The target was a Rieske domain-containing protein from Pseudoxanthomonas. Its binding site was made mostly of loops, with a few strand residues alongside.

Target sequence: MALVLSTLTACADKALEPDYAREAVQPVVVQAAADGEARIRFASPPESLYYAAGVSYRARRDELQVVIDRCPIRGDCITMAKGTRLGDGRTTEVRVPLDGRRLIVIHADGVESLVP

Starting minibinder, 82 residues: VEEVVELDSASEYLAAGAAPDFFEWRLPSGSVIYNFADKDEDGRLYVILEKVTPDGRVRAYFFYVDENSNERTRRLFDELAA

Predicted complex (target, then binder):
Amino acid sequence: MALVLSTLTACADKALEPDYAREAVQPVVVQAAADGEARIRFASPPESLYYAAGVSYRARRDELQVVIDRCPIRGDCITMAKGTRLGDGRTTEVRVPLDGRRLIVIHADGVESLVP
Amino acid sequence: VEEVVELDSASEYLAAGAAPDFFEWRLPSGSVIYNFADKDEDGRLYVILEKVTPDGRVRAYFFYVDENSNERTRRLFDELAA
Repeated sequence: MALVLSTLTACADKALEPDYAREAVQPVVVQAAADGEARIRFASPPESLYYAAGVSYRARRDELQVVIDRCPIRGDCITMAKGTRLGDGRTTEVRVPLDGRRLIVIHADGVESLVP
Repeated sequence: VEEVVELDSASEYLAAGAAPDFFEWRLPSGSVIYNFADKDEDGRLYVILEKVTPDGRVRAYFFYVDENSNERTRRLFDELAA
């Protein structure tokens, strides 16, 4: 029991590391979906070595805290929920378990509250 | 000093059978812009931006990564997407 505690702590607490500034991934929008889910959409800016790949999130009380993960084009992408590119070729969509919580996107330079 | 090399295509630089990592943007015109990222023999990171039109025409730019690379990528991306 105690040995499993260290593993769980490492996985959960280290997932939320904001990297993008708010303006870099705009527009960020959210739409409610069935069964308590939400769809979050965002853009990946033109960058030499990186892209906005997905989201990592955690529930805290009545908030779902979300970070848009910046992944290297070359190498492993560590993201909790990998996004799907939409047909417009610039927008990425991710589904998250909102379950009636407030949605908070944590950016490198501030926090953005979104209402479905 | 900016050293952007124009290529006829990414395959002009990449070895046959190479499978570099890439990210792509799809344009409203149906063209696709690829950002290939890899290392050369000396371990230096480089980027190839390659536009492919729906009818197969190709234009590409090669440059090594430095502190100006993101701005260069944005500028060249805008040029290719125009």

All structures and outcomes here were computed rather than measured, so every statement about binding is a prediction drawn from a modeled interface.

The starting binder met three stretches of the target. Its helix lay against the loop running from Pro46 to Leu49, its second strand faced Ile73 and Arg74, and its first strand hydrogen-bonded to Arg85 and Gly89. Each candidate was made by applying swaps to the parent sequence, meaning the best design up to that point.

## Candidate 1: F23W and V47A

With F23W and V47A applied, predicted binding was greatly reduced. In the parent sequence, Phe23 had nestled among the target's Ser44, Tyr51, Ile73 and Arg85, while binder Val47 rested on target Ser48. The candidate could not be placed reliably. A bulkier ring may have crowded the first patch, or alanine may have left a gap at the second.

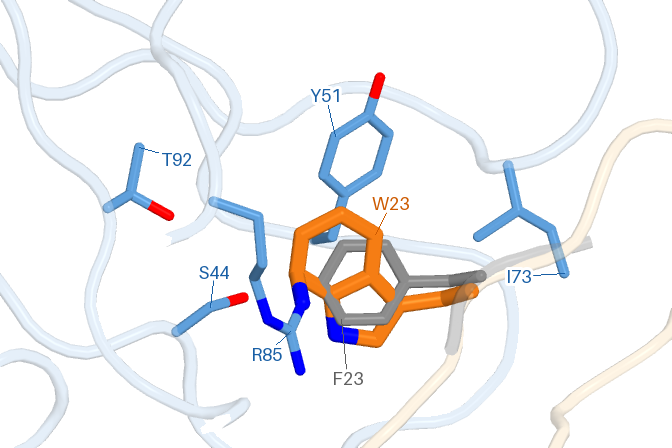
F23W beside target Ser44, Tyr51, Ile73 and Arg85, with the old side chain gray, the new one orange and target residues blue. Throughout, dashed lines are the polar contacts of just the one model drawn; the text follows the consensus of the predictions, so the two can differ.

## Candidate 2: R26Q and F63L

The R26Q, F63L variant was predicted to associate far less readily than the parent sequence. Binder Arg26 had shared a backbone hydrogen bond with target Gly89, and binder Phe63 had only grazed target Ser48. No dependable complex emerged. Since glutamine can make the same backbone bond, these contacts did not explain the loss.

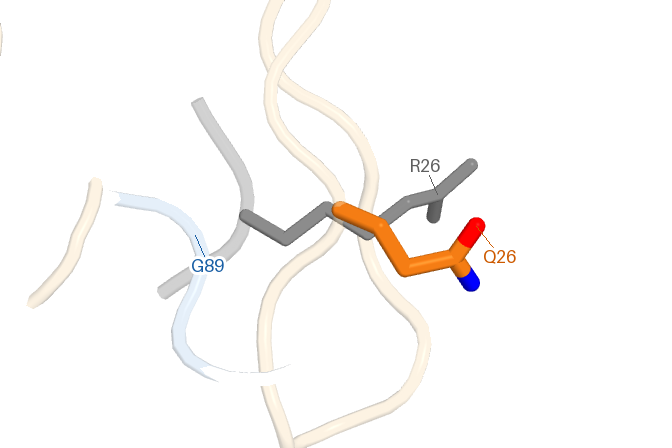
R26Q near target Gly89.

## Candidate 3: F23L and P28S

Relative to the parent sequence, F23L and P28S made the modeled interaction much stronger. Binder Leu23 gave up target Ser44 but kept Tyr51, Ile73 and Arg85. Binder Ser28 formed hydrogen bonds with target Gly87, including one between backbones, where proline had made no lasting contact. Unlike proline, serine has a backbone NH and a hydroxyl, which plausibly suited this loop.

The neighbors also shifted: binder Trp25 moved from target Pro46 to Ser44, Arg85 and Gly89, and binder Arg26 lost its bond to Gly89. Neither swap could be credited alone, and both were carried forward.

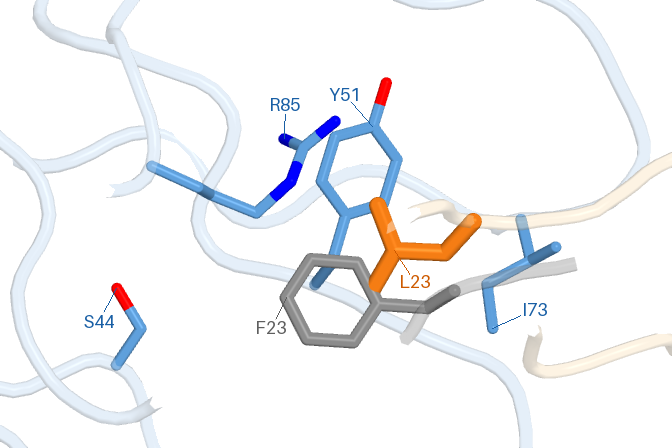
F23L among target Ser44, Tyr51, Ile73 and Arg85.

## Candidate 4: D21S and R26E

With D21S and R26E in place, the binder was predicted to outbind the parent sequence. The contacts offered no explanation: binder residue 21 still lay against target Ile73 and Arg74, and binder residue 26 still skimmed target Leu86 and Gly87. Trading a positive charge for a negative one near the target's Arg85 and Arg90 may have helped. Both swaps were kept.

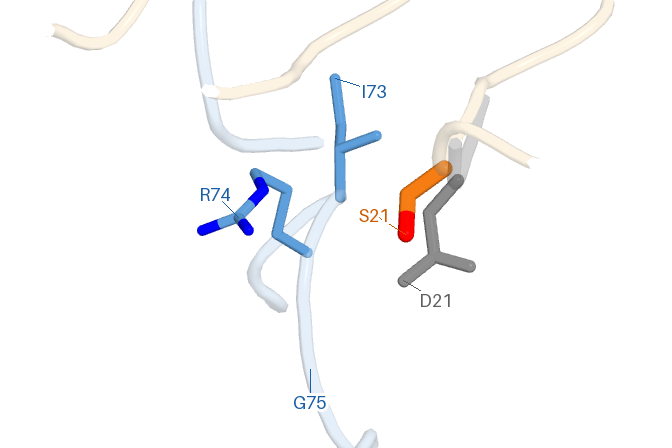
D21S beside target Ile73, Arg74 and Gly75.

## Candidate 5: L27K and F77M

In the model, L27K and F77M appeared to compromise binding severely. Binder Leu27 had hardly reached target Gly87 and Gly89, whereas binder Phe77 had covered target Pro46 and Gly89. No clear binding mode was found. Methionine may have been a poor substitute for a flat ring against proline, or lysine may have unsettled the binder's first strand.

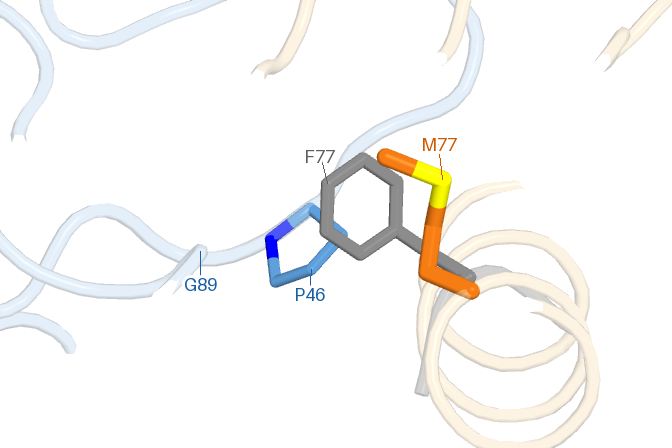
F77M overlaid on the earlier design's pose, near target Pro46 and Gly89.

## Candidate 6: S21E and E26M

Once S21E and E26M were applied, expected binding fell sharply. Binder Ser21 had touched target Ile73 and Arg74, while binder Glu26 had sat at the edge of the interface. The candidate's position was uncertain, but if the charge at 26 mattered, an acid at 21 apparently could not replace it.

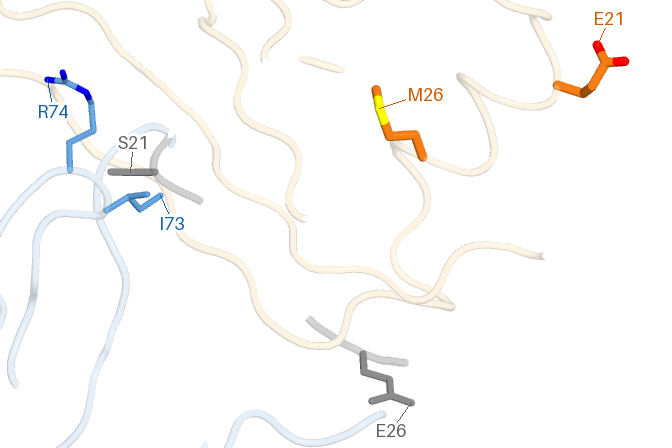
S21E and E26M overlaid on the earlier design's pose, with target Ile73 and Arg74.

## Candidate 7: W25K and L27H

The variant carrying W25K and L27H was expected to bind far less readily than the parent sequence. Binder Trp25 had spanned the target's Ser44, Arg85, Gly89 and Arg90 and hydrogen-bonded to its Leu86 backbone. Lysine would remove that broad surface and bring a positive charge near the arginines. This remained an inference, since no reliable complex formed and binder Leu27 had changed too.

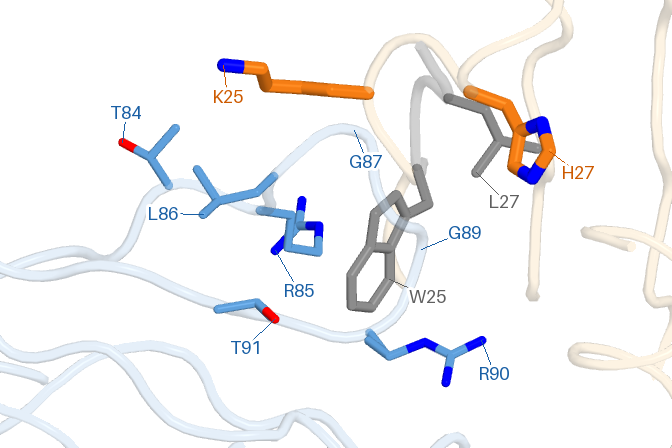
W25K and L27H overlaid on the earlier design's pose, with target Arg85, Leu86, Gly87, Gly89 and Arg90.

## Candidate 8: S21D and F77W

Compared with the parent sequence, S21D and F77W strengthened the predicted interaction. The binder's restored Asp21 touched target Ile73 and Arg74, as serine had. Binder Trp77 kept a ring on target Pro46 and now hydrogen-bonded to the Gly89 backbone, against which phenylalanine had simply rested. The indole NH, an acid near Arg74, or both could have supplied the gain. Both swaps entered the parent sequence.

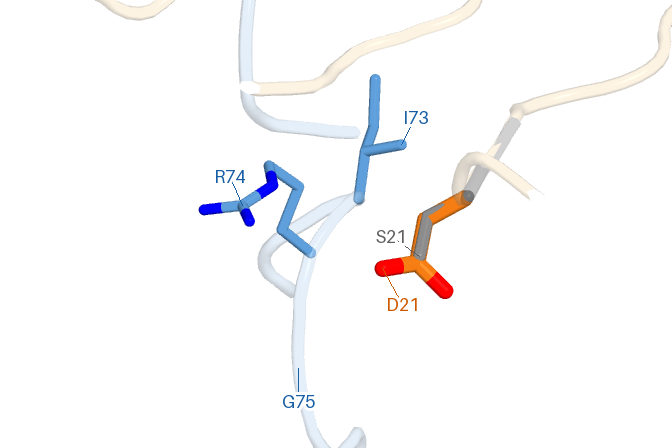
S21D next to target Ile73, Arg74 and Gly75.

## Candidate 9: D21N and F22L

Carrying D21N and F22L, the binder was predicted to underperform the parent sequence. Its Asn21 kept target Arg74 but lost Ile73, which binder residue 22 only brushed before and after. Binder Lys39 and Leu45 also stopped resting on Arg74, suggesting that removing the charge or the neighboring ring loosened this edge.

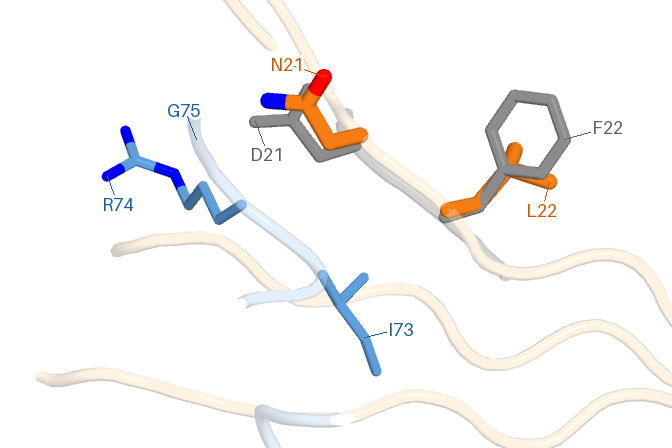
D21N and F22L with target Ile73, Arg74 and Gly75.

## Candidate 10: L23D and W77F

As computed, L23D and W77F greatly impaired binding. Binder Asp23 stayed against target Tyr51 and Ile73 and formed a salt bridge with Arg85. However, binder Phe77 lacked the hydrogen bond to target Gly89, binder Asn35 lost its bond to target Ser48, and binder Lys39 left target Arg74. A new salt bridge need not mean a net gain: placing a carboxylate against nonpolar groups strips it of water, a cost that may have contributed here.

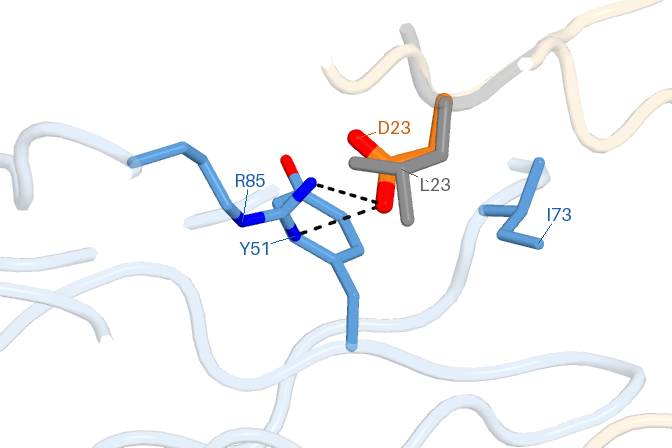
L23D among target Tyr51, Ile73 and Arg85.

## Candidate 11: V47Y and D78W

With V47Y and D78W introduced, modeled binding dropped steeply. Binder Tyr47 still met target Ser48, while binder Trp78 traded aspartate's salt bridge with target Arg90 for packing against Pro46 and Arg90. Binder Asp21 and Leu23 both came away from target Ile73, and binder Asn35 lost its bond to target Glu47. The added bulk may have tilted the binder.

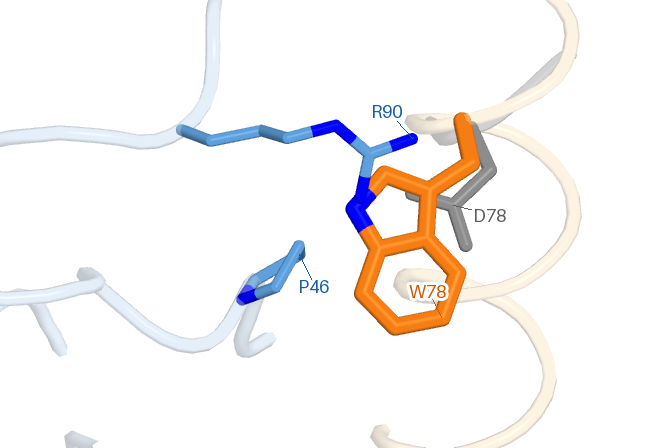
D78W beside target Pro46 and Arg90.

## Candidate 12: A37R and K39Y

The A37R, K39Y variant was computed to associate much less readily than the parent sequence. Binder Ala37 and Lys39 had both lain against target Arg74. The new Arg37 reached target Leu49 but set its positive charge beside Arg74, and the new Tyr39 found no stable partner. One likely repulsion had thus been exchanged for another, at a position that perhaps had little room.

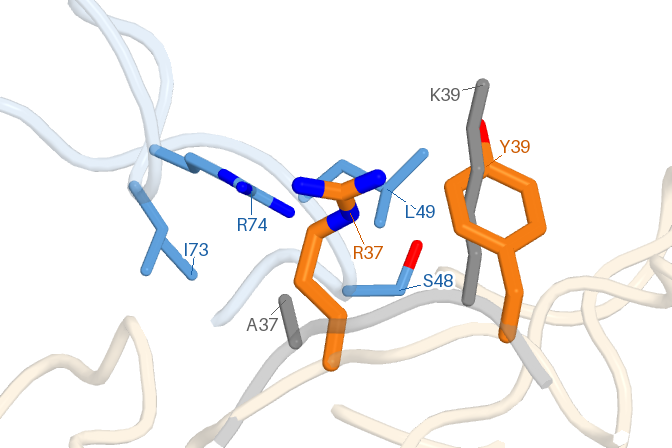
A37R and K39Y with target Ser48, Leu49, Ile73 and Arg74.

## Candidate 13: E26A and A37V

Against the parent sequence, E26A and A37V made the predicted interaction far weaker. Binder Glu26 had lain lightly by target Leu86 and Gly87, and binder Ala37 against target Arg74. The model found no convincing arrangement. Crowding by the branched valine and loss of the acid were both plausible causes.

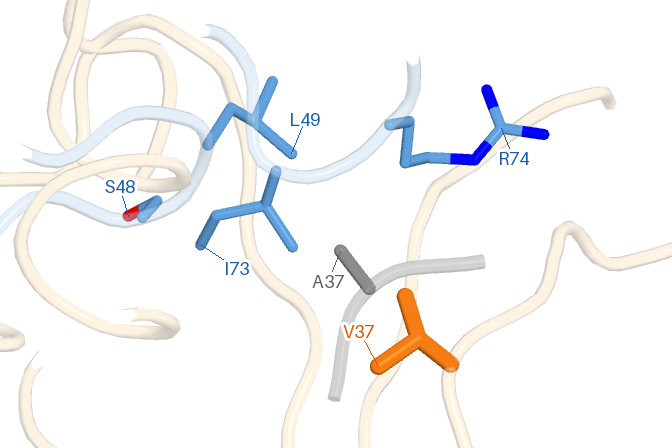
A37V overlaid on the earlier design's pose, with target Ser48, Leu49, Ile73 and Arg74.

## Candidate 14: E26L and N70S

With E26L and N70S in place, the binder was expected to fall far short of the parent sequence. Its Asn70 had hydrogen-bonded to both the backbone and side chain of target Ser48, which the shorter serine might not manage. The geometry was unresolved, however, and the binder's peripheral Glu26 had also been removed.

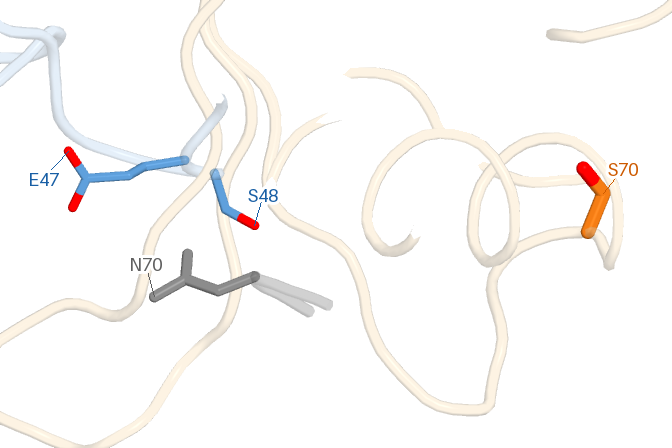
N70S overlaid on the earlier design's pose, near target Glu47 and Ser48.

## Candidate 15: W25F and D38G

By prediction, W25F and D38G undermined binding badly. Of tryptophan's target partners, binder Phe25 retained only Arg85, and it had no ring NH to offer the Leu86 backbone. Binder Gly38 lost aspartate's salt bridge with target Arg74. Binder Leu23 and Glu24 also parted from target Arg85, so the damage seemed to spread beyond the swapped positions.

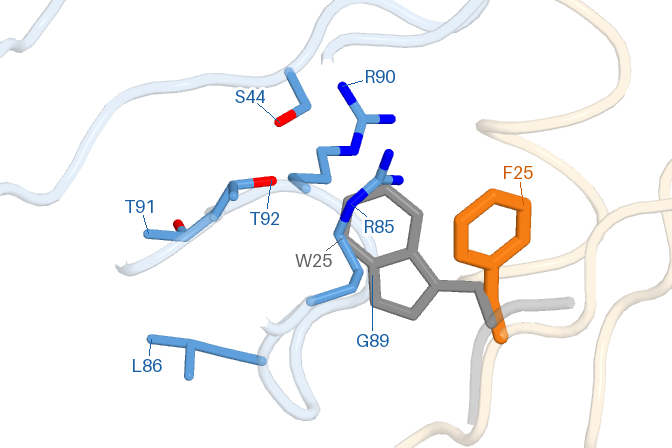
W25F among target Ser44, Arg85, Leu86, Gly89, Arg90 and Thr91.

## Candidate 16: D21Y and S28P

After D21Y and S28P, predicted binding was much diminished. Binder Tyr21 touched target Arg74 but no longer Ile73. Binder Pro28 rested on target Asp88, giving up serine's backbone bond with Gly87. Binder Glu26 gained a backbone bond with target Gly89 as binder Trp25 lost its bond to target Leu86, suggesting that the strand had slipped back toward its starting arrangement.

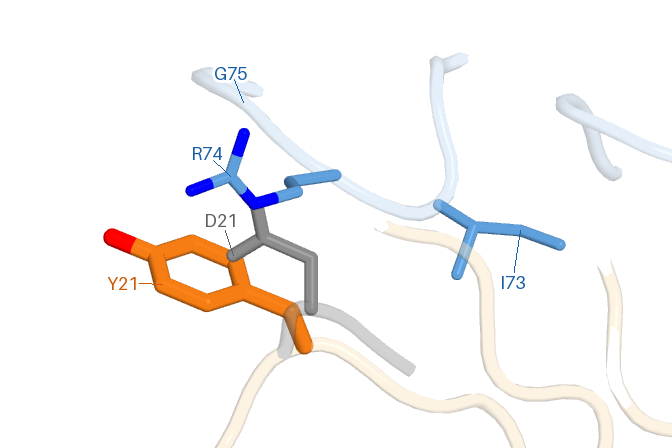
D21Y beside target Ile73, Arg74 and Gly75.

## Candidate 17: N35D and W77F

The variant with N35D and W77F was modeled as engaging the target far less readily than the parent sequence. Binder Asn35 had hydrogen-bonded to the target backbone at Glu47 and Ser48, and binder Trp77 at Gly89. No trustworthy placement resulted. Each swap removed a side-chain donor, possibly leaving target carbonyls without partners.

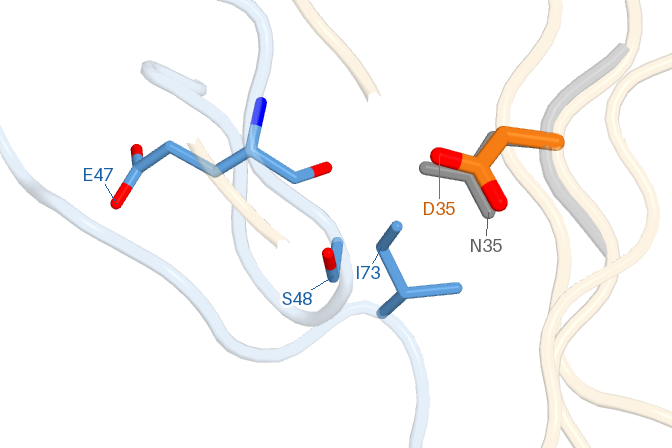
N35D overlaid on the earlier design's pose, with target Glu47, Ser48 and Ile73.

## Candidate 18: N70K and W77L

Relative to the parent sequence, N70K and W77L greatly weakened the computed interaction. The binder's helix had held target Ser48 through Asn70, and target Pro46 and Gly89 through Trp77. Lysine cannot both donate and accept hydrogen bonds as an amide does, and leucine has neither a ring nor a side-chain donor. Either might explain why no well-defined complex appeared.

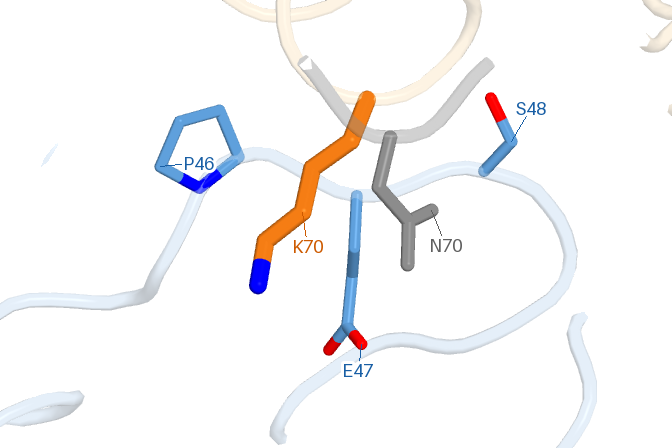
N70K near target Pro46, Glu47 and Ser48.

## Candidate 19: E26D and A81V

Bearing E26D and A81V, the binder was predicted to trail the parent sequence by a wide margin. Binder Glu26 had scarcely met target Leu86 and Gly87, and binder Ala81 had only brushed target Arg90. Such light contacts did not explain why the candidate could not be positioned with confidence, especially as the negative charge was preserved.

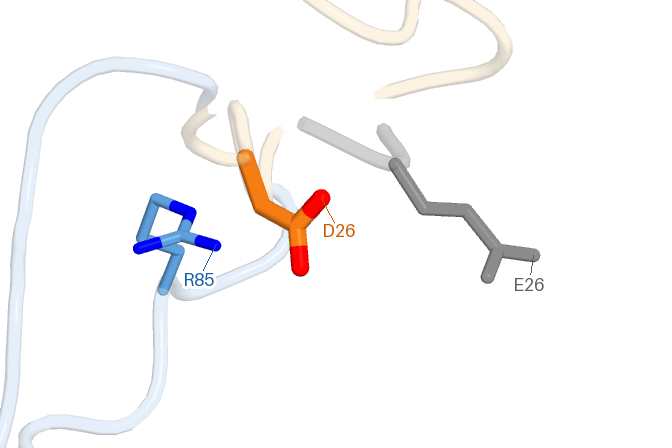
E26D overlaid on the earlier design's pose, near target Arg85.

## The final design

Candidate 8 was the best overall and was predicted to bind far better than the starting design. It carried F23L, R26E, P28S and F77W, with position 21 back at aspartate.

Final sequence: VEEVVELDSASEYLAAGAAPDFLEWELSSGSVIYNFADKDEDGRLYVILEKVTPDGRVRAYFFYVDENSNERTRRLWDELAA

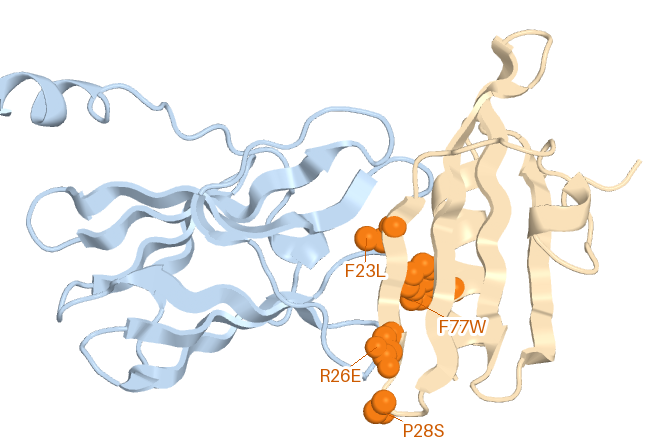
The whole final complex, with the target pale blue, the binder pale orange and the side chains that differ from the start as orange spheres.

## What the predictions favored

Because swaps came in pairs, each preference was an inference. Along the binder's first strand, the predictions favored a medium-sized hydrophobic leucine at 23 against target Tyr51, Ile73 and Arg85, and a broad tryptophan at 25 across the target's Arg85 to Thr91 segment. Just beyond, they favored serine at 28, pairing with the backbone of target Gly87.

Around target Ser48, they favored compact hydrogen-bonding residues, namely binder Asn35 and Asn70, supported by the unvaried Ser69 and Thr73. Farther along the helix, binder Trp77 offered a ring to target Pro46 and a donor to Gly89. The target's arginines were met by acids, with binder Asp21 and Asp38 at Arg74 and binder Asp78 at Arg90. Glutamate at binder position 26 also seemed worth keeping, although its contacts did not show why.

The predictions disfavored candidates with extra bulk at binder positions 37 or 47, proline at 28, positive charge at 25 or 37, or aspartate at 23 or 35. They also disfavored shrinking either interface tryptophan, each of which combined a wide packing surface with a hydrogen bond to the target's loop backbone.